Q: The target is a DUF177 domain-containing protein from the Bacteroidota/Chlorobiota group: MLKILVKGIKDGEYDIDISSPVSEIEGFFPEFFGDVRFRGKLRILGKRYTVEGIAECEAHLICDLSLEEYTETISVQISSSFYANNELYFSLKGISEELRETPEHIIHEDDKYIDISEDVRQELAIHLPMKRIAPHYRGKSFEDIYPQFSAERPKNAKNKEIDERWSALKKLKNKN

The starting nanobody, numbered sequentially rather than by an antibody scheme, is: EVQLVESGGGLVQAGGSLRLSCVASGITSGMLDAAWYRQPPGNERDWVATIQQNYTYYADSVKGRFTVSRDNAKNTLYLQMNSLEPEDTATYYCWDGDTDIWGQGTLVTVSS

A: Every structure and change in binding described here is predicted, not measured.

Q: Where does D100Q, in the binder's CDR3, stand against the starting design?

A: Far behind in predicted binding, so the start remains the baseline, the best design so far. Asp100 forms a salt bridge with target Lys7 and rests against target Lys112. With glutamine, the binder cannot be placed reliably. A negative charge probably suits these lysines better than a neutral amide does.

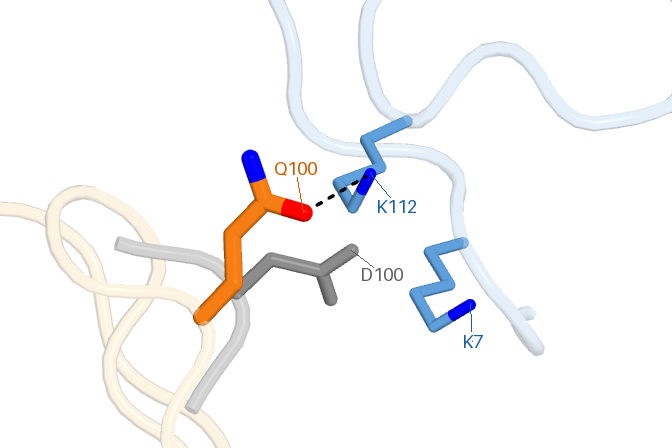
D100Q beside target Lys7 and Lys112, with the old side chain gray, the new one orange and target residues blue. These views use one predicted model apiece and draw its polar contacts as dashes; the text goes by what most predictions agree on, which may be fewer bonds.

Q: What do D33N in CDR1 and T50Y in CDR2 do to the strength of the complex?

A: They are predicted to weaken it greatly, and both are dropped. Binder Asp33 hydrogen-bonds to target Tyr113 and lies against it, while Thr50 touches target Leu5. The variant has no dependable binding geometry. Asparagine may be a poorer hydrogen-bond acceptor, or tyrosine too bulky, but their effects cannot be separated.

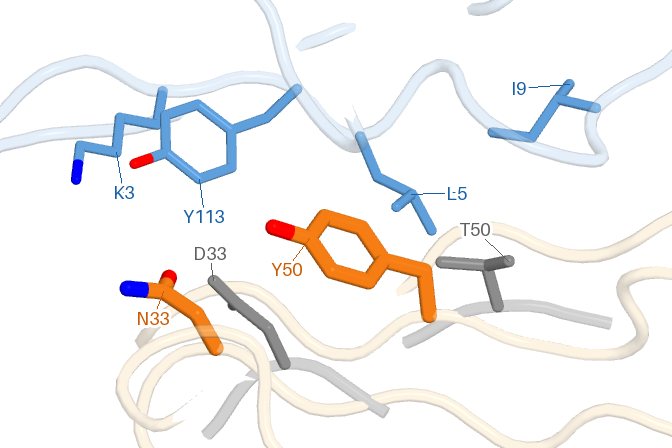
T50Y and D33N with target Lys3, Leu5, Ile9 and Tyr113.

Q: Would D33E, Y55R and D100R, one in each CDR, leave it binding any differently?

A: Yes, far more weakly in the prediction, so the baseline stays. Together they disturb Asp33 at target Tyr113, Tyr55 at target Asp17 and Asp100 at the target's lysines, and no convincing complex emerges. Arg100 could be repelled by those lysines, though any of the substitutions may contribute.

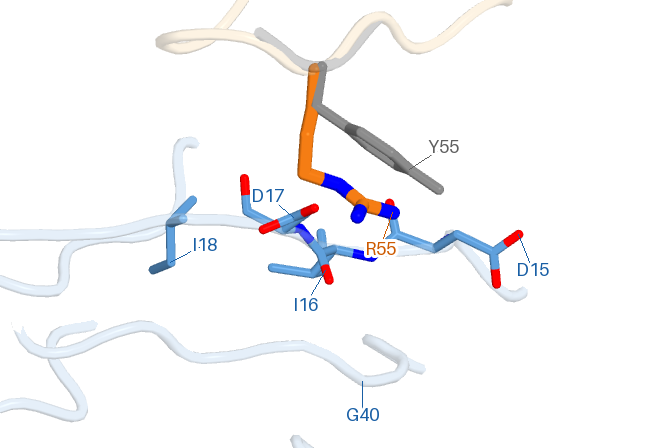
Y55R, overlaid on the baseline's pose, with target Asp15, Ile16, Asp17 and Ile18.

Q: How does the CDR2 variant with Q52T and Y57L compare?

A: It falls behind in predicted binding and is not kept. Binder Gln52 hydrogen-bonds to the backbone of target Lys3 and Leu5 and nestles against Ile4 and Leu5. Threonine holds no lasting contact, probably because it is too short. Leu57 touches target Ile16, as the tyrosine does. Elsewhere, binder Gln53 loses target Ile18 and Ser19, and Tyr55 shifts from target Asp17 to Ile18.

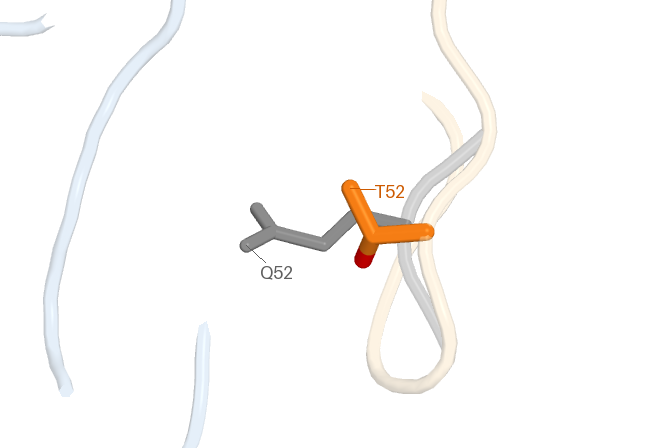
Q52T, with the old binder superimposed on the new pose.

Q: What does Q53L, also in CDR2, do to the complex?

A: It sharply weakens predicted binding, so Gln53 stays. That glutamine leans on target Ile18 and hydrogen-bonds to the backbone of Ser19. Leucine might seem a good partner for isoleucine, yet the variant has no trustworthy placement. A purely hydrophobic side chain may be unwelcome beside this polar backbone.

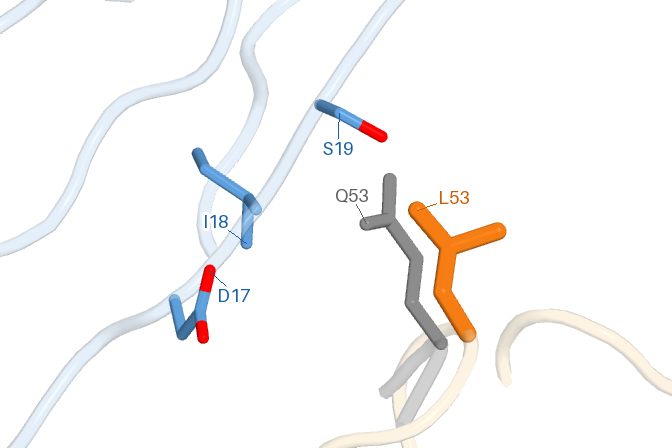
Q53L near target Asp17, Ile18 and Ser19.

Q: Would Q52F change how tightly the nanobody binds?

A: Yes, it is expected to bind much more weakly and is discarded. Gln52 bonds to the target strand at Lys3 and Leu5, whereas the phenylalanine variant cannot be positioned with confidence. The ring has no polar group to offer that backbone and may also crowd it.

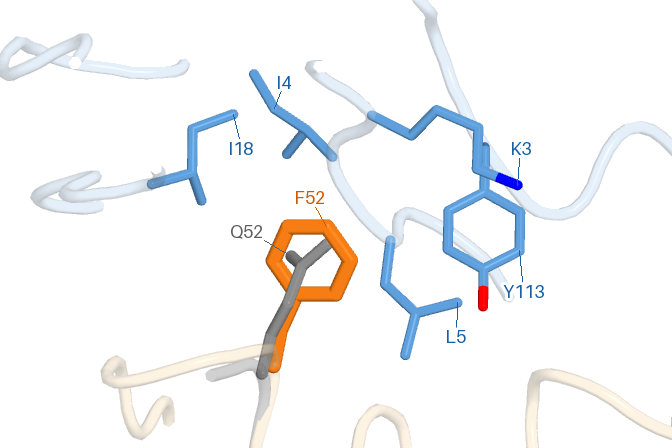
Q52F, laid onto the baseline's pose, with target Lys3, Ile4, Leu5, Ile18 and Tyr113.

Q: Where does Q53F combined with W95I in CDR3 stand?

A: Far behind the baseline in computed binding, and neither carries forward. Binder Trp95 spreads across target Leu5, Lys7 and Lys112, a surface isoleucine would probably struggle to cover. Phe53 also replaces the polar group beside target Ser19. With the resulting structure uncertain, neither can be singled out.

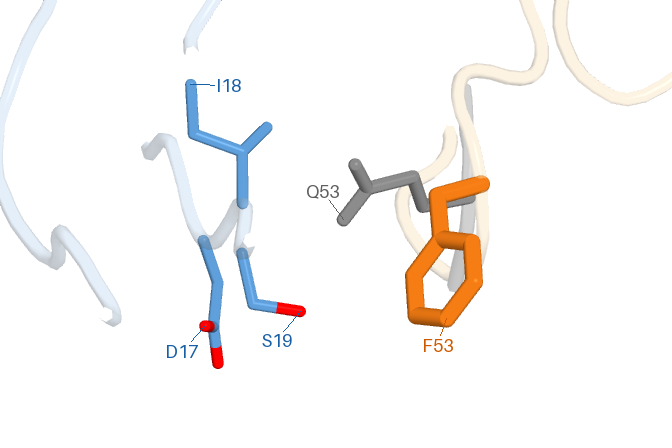
Q53F, overlaid on the baseline's pose, beside target Asp17, Ile18 and Ser19.

Q: What do Y58W in CDR2 and D98R in CDR3 do to binding strength?

A: They strengthen it in the prediction, and this variant becomes the baseline. Before and after, binder position 58 only grazes target Tyr14, and position 98 only brushes target Lys112 and Tyr113. The contacts do not explain the gain.

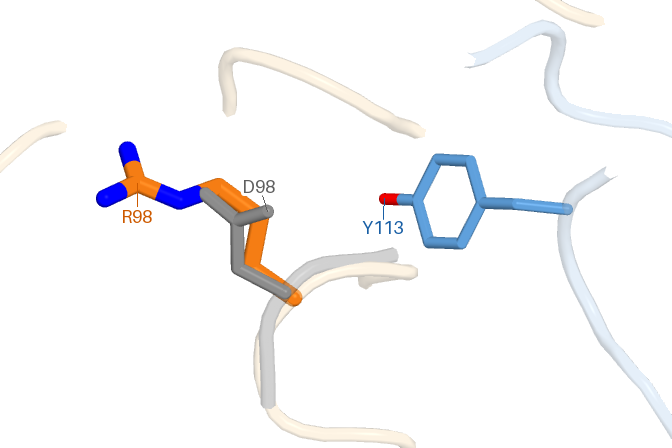
D98R beside target Tyr113.

Q: Would D33R, Y55I and R98Q make it bind differently from this new baseline?

A: Yes, far more weakly by prediction, so all are set aside. The baseline has Asp33 bonded to target Tyr113, Tyr55 against target Asp17 and Arg98 at the fringe, while the variant has no reliable arrangement. Arginine cannot accept a hydrogen bond as aspartate does, which is one possible cause.

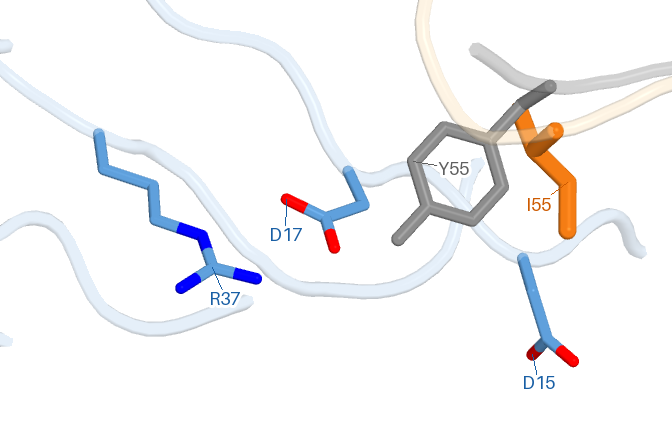
Y55I with target Asp15, Asp17 and Arg37.

Q: Where does a variant with Y55L, the reversal W58Y and CDR3's G97A stand?

A: Ahead in predicted binding, and all three carry forward alongside Arg98. Where Tyr55 meets only target Asp17, Leu55 lies along Ile16, Asp17 and Ile18. Ala97 keeps glycine's backbone hydrogen bond to target Lys112 and adds contact with target Leu5. The restored Tyr58 makes no persistent contact. Added hydrophobic packing plausibly explains the gain, though no substitution can take sole credit.

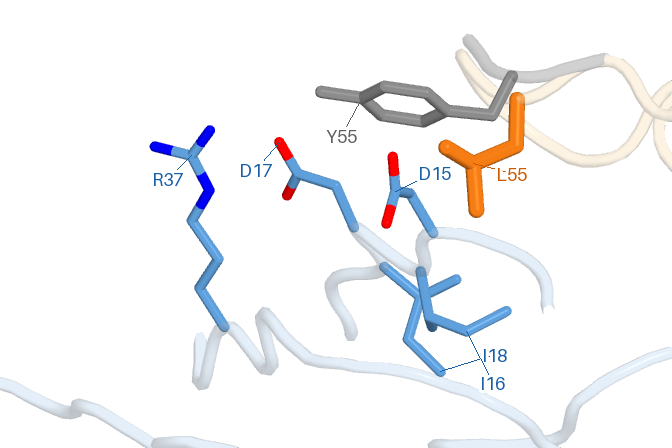
Y55L with target Asp15, Ile16, Asp17, Ile18 and Arg37.

Q: What does Q52E do to the strength of that complex?

A: It is predicted to weaken it severely, so Gln52 remains. The bonds to target Lys3 and Leu5 give way to an uncertain placement. Glutamate has nearly glutamine's shape, but its charged side chain cannot donate a hydrogen bond. This suggests that the target backbone needs a donor here.

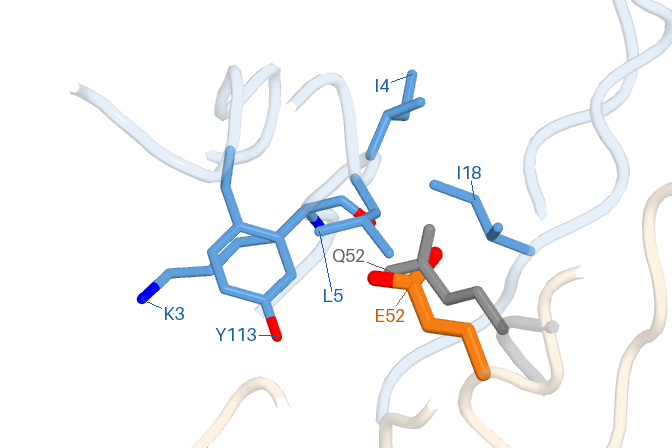
Q52E among target Lys3, Ile4, Leu5, Ile18 and Tyr113.

Q: Would Q53N leave binding any different?

A: No, predicted binding is essentially the same, and the baseline keeps Gln53. Asparagine maintains neither the contact with target Ile18 nor the hydrogen bond to Ser19, so these appear dispensable. Given leucine's result, staying polar may matter more here than touching the target.

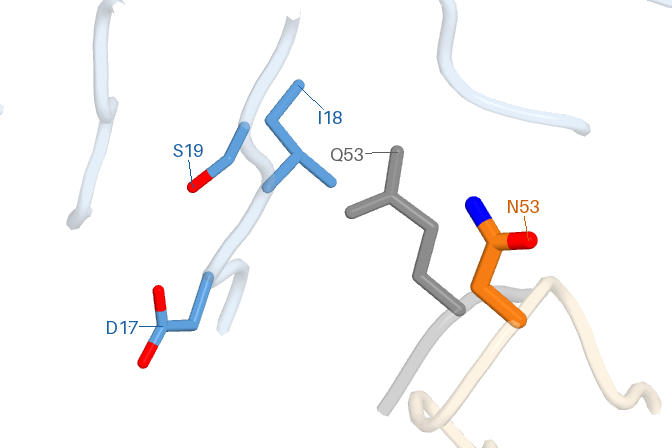
Q53N near target Asp17, Ile18 and Ser19.

Q: Where does Q52T stand on its own?

A: Far behind the baseline in modelled binding, so it is rejected. Thr52 merely skims target Leu5, without glutamine's backbone hydrogen bonds, and binder Gln53 again loses target Ile18 and Ser19. Polarity alone seems insufficient at position 52, where the donor must also reach the strand.

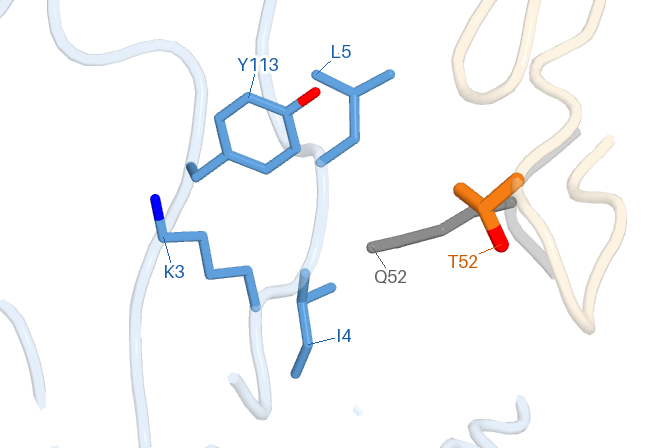
Q52T with target Lys3, Ile4, Leu5 and Tyr113.

Q: What do L55K, W95Y and R98W do to the complex?

A: They greatly weaken its predicted binding, and none is retained. Lys55 gains a salt bridge to target Asp17, but gives up Ile16 and Ile18 and sits near the target's like-charged Arg37. Tyr95 keeps target Lys7 while losing Leu5 and Lys112, and Trp98, peripheral like the arginine, hardly reaches target Tyr113. Binder Thr50 and Tyr57 also lose the contact they make with target Ile9 in this baseline. The salt bridge apparently cannot repay so much lost packing.

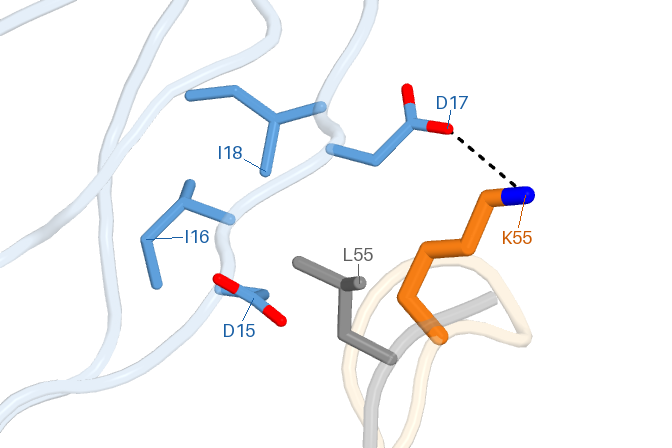
L55K beside target Asp15, Ile16, Asp17 and Ile18.

Q: Would Q52R, Q53V and D100I together alter binding?

A: Yes, it is computed to be far weaker, with no credible docking, so the baseline holds. Arg52 replaces the amide bonded to target Lys3 and Leu5, and Val53 puts a hydrophobic group where glutamine meets target Ser19. Both resemble earlier setbacks. Asp100 only lightly touches target Lys7 and Lys112 in this baseline, so its share is unclear.

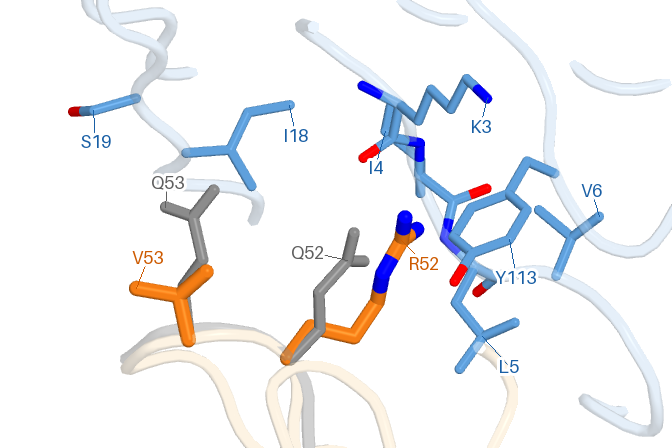
Q52R and Q53V, laid onto the baseline's pose, with target Lys3 to Val6, Ile18, Ser19 and Tyr113.

Q: Where does Y57L alone stand against the baseline?

A: Ahead in predicted binding, and it is kept. Tyr57 touches target Ile9, Tyr14 and Ile16, and leucine retains Tyr14 and Ile16. Binder Tyr37 gains contact with target Gly8, while binder Thr50, Gln52 and Gln53 stop packing against target Ile9, Leu5 and Ile18, respectively. Leucine may fit this hydrophobic patch more comfortably, though the contacts alone do not explain the gain. Its earlier pairing with Q52T probably suffers from the threonine.

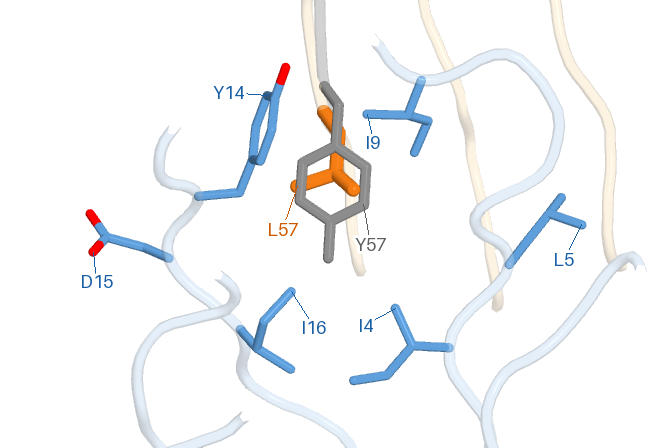
Y57L with target Ile4, Leu5, Ile9, Tyr14, Asp15 and Ile16.

Q: Which design is best overall?

A: The one carrying Y55L, Y57L, G97A and D98R. It is predicted to bind far better than the start, with a confidently modelled interface. Its sequence is: EVQLVESGGGLVQAGGSLRLSCVASGITSGMLDAAWYRQPPGNERDWVATIQQNLTLYADSVKGRFTVSRDNAKNTLYLQMNSLEPEDTATYYCWDARTDIWGQGTLVTVSS

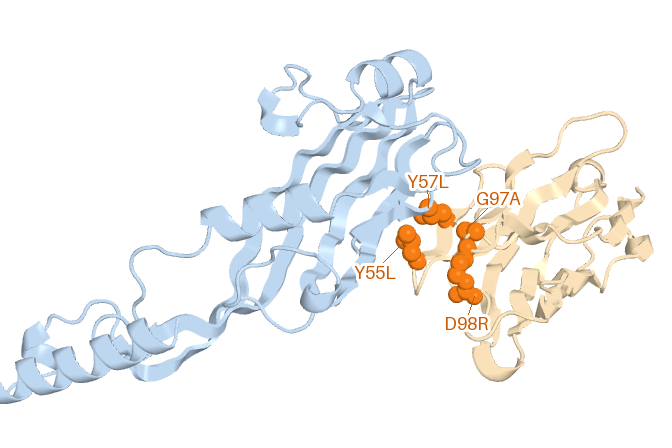
The final complex, with the target pale blue, the binder pale orange and side chains that differ from the start as orange spheres.

Q: What does this target want from a binder?

A: The predictions most clearly favor glutamine at binder position 52, a neutral amide long enough to hydrogen-bond to the backbone of target Lys3 and Leu5. Position 53 suits a polar amide, either glutamine or asparagine. Leucines at 55 and 57 cover target Tyr14, Ile16 and Ile18, and a small alanine at 97 reaches target Leu5. Of the retained substitutions, only Y57L shows its benefit in isolation, and Arg98 has no clear structural role.

The favored design also keeps Trp95's broad ring across target Leu5, Lys7 and Lys112, Asp33 bonded to target Tyr113, and an acidic Asp100 near the lysines. In the framework, Tyr37 bonds to the backbone of target Lys7, Asp46 pairs with target Lys10, and Trp47 covers target Gly8, Ile9 and Tyr14, although no variant tests these.

The predictions argue against short, charged or aromatic replacements at 52, hydrophobic ones at 53 and, at least in the starting design, a neutral amide at 100. More tentatively, since the evidence comes from combined substitutions, they disfavor replacing Asp33, shrinking Trp95 or trading Leu55's hydrophobic packing for a salt bridge.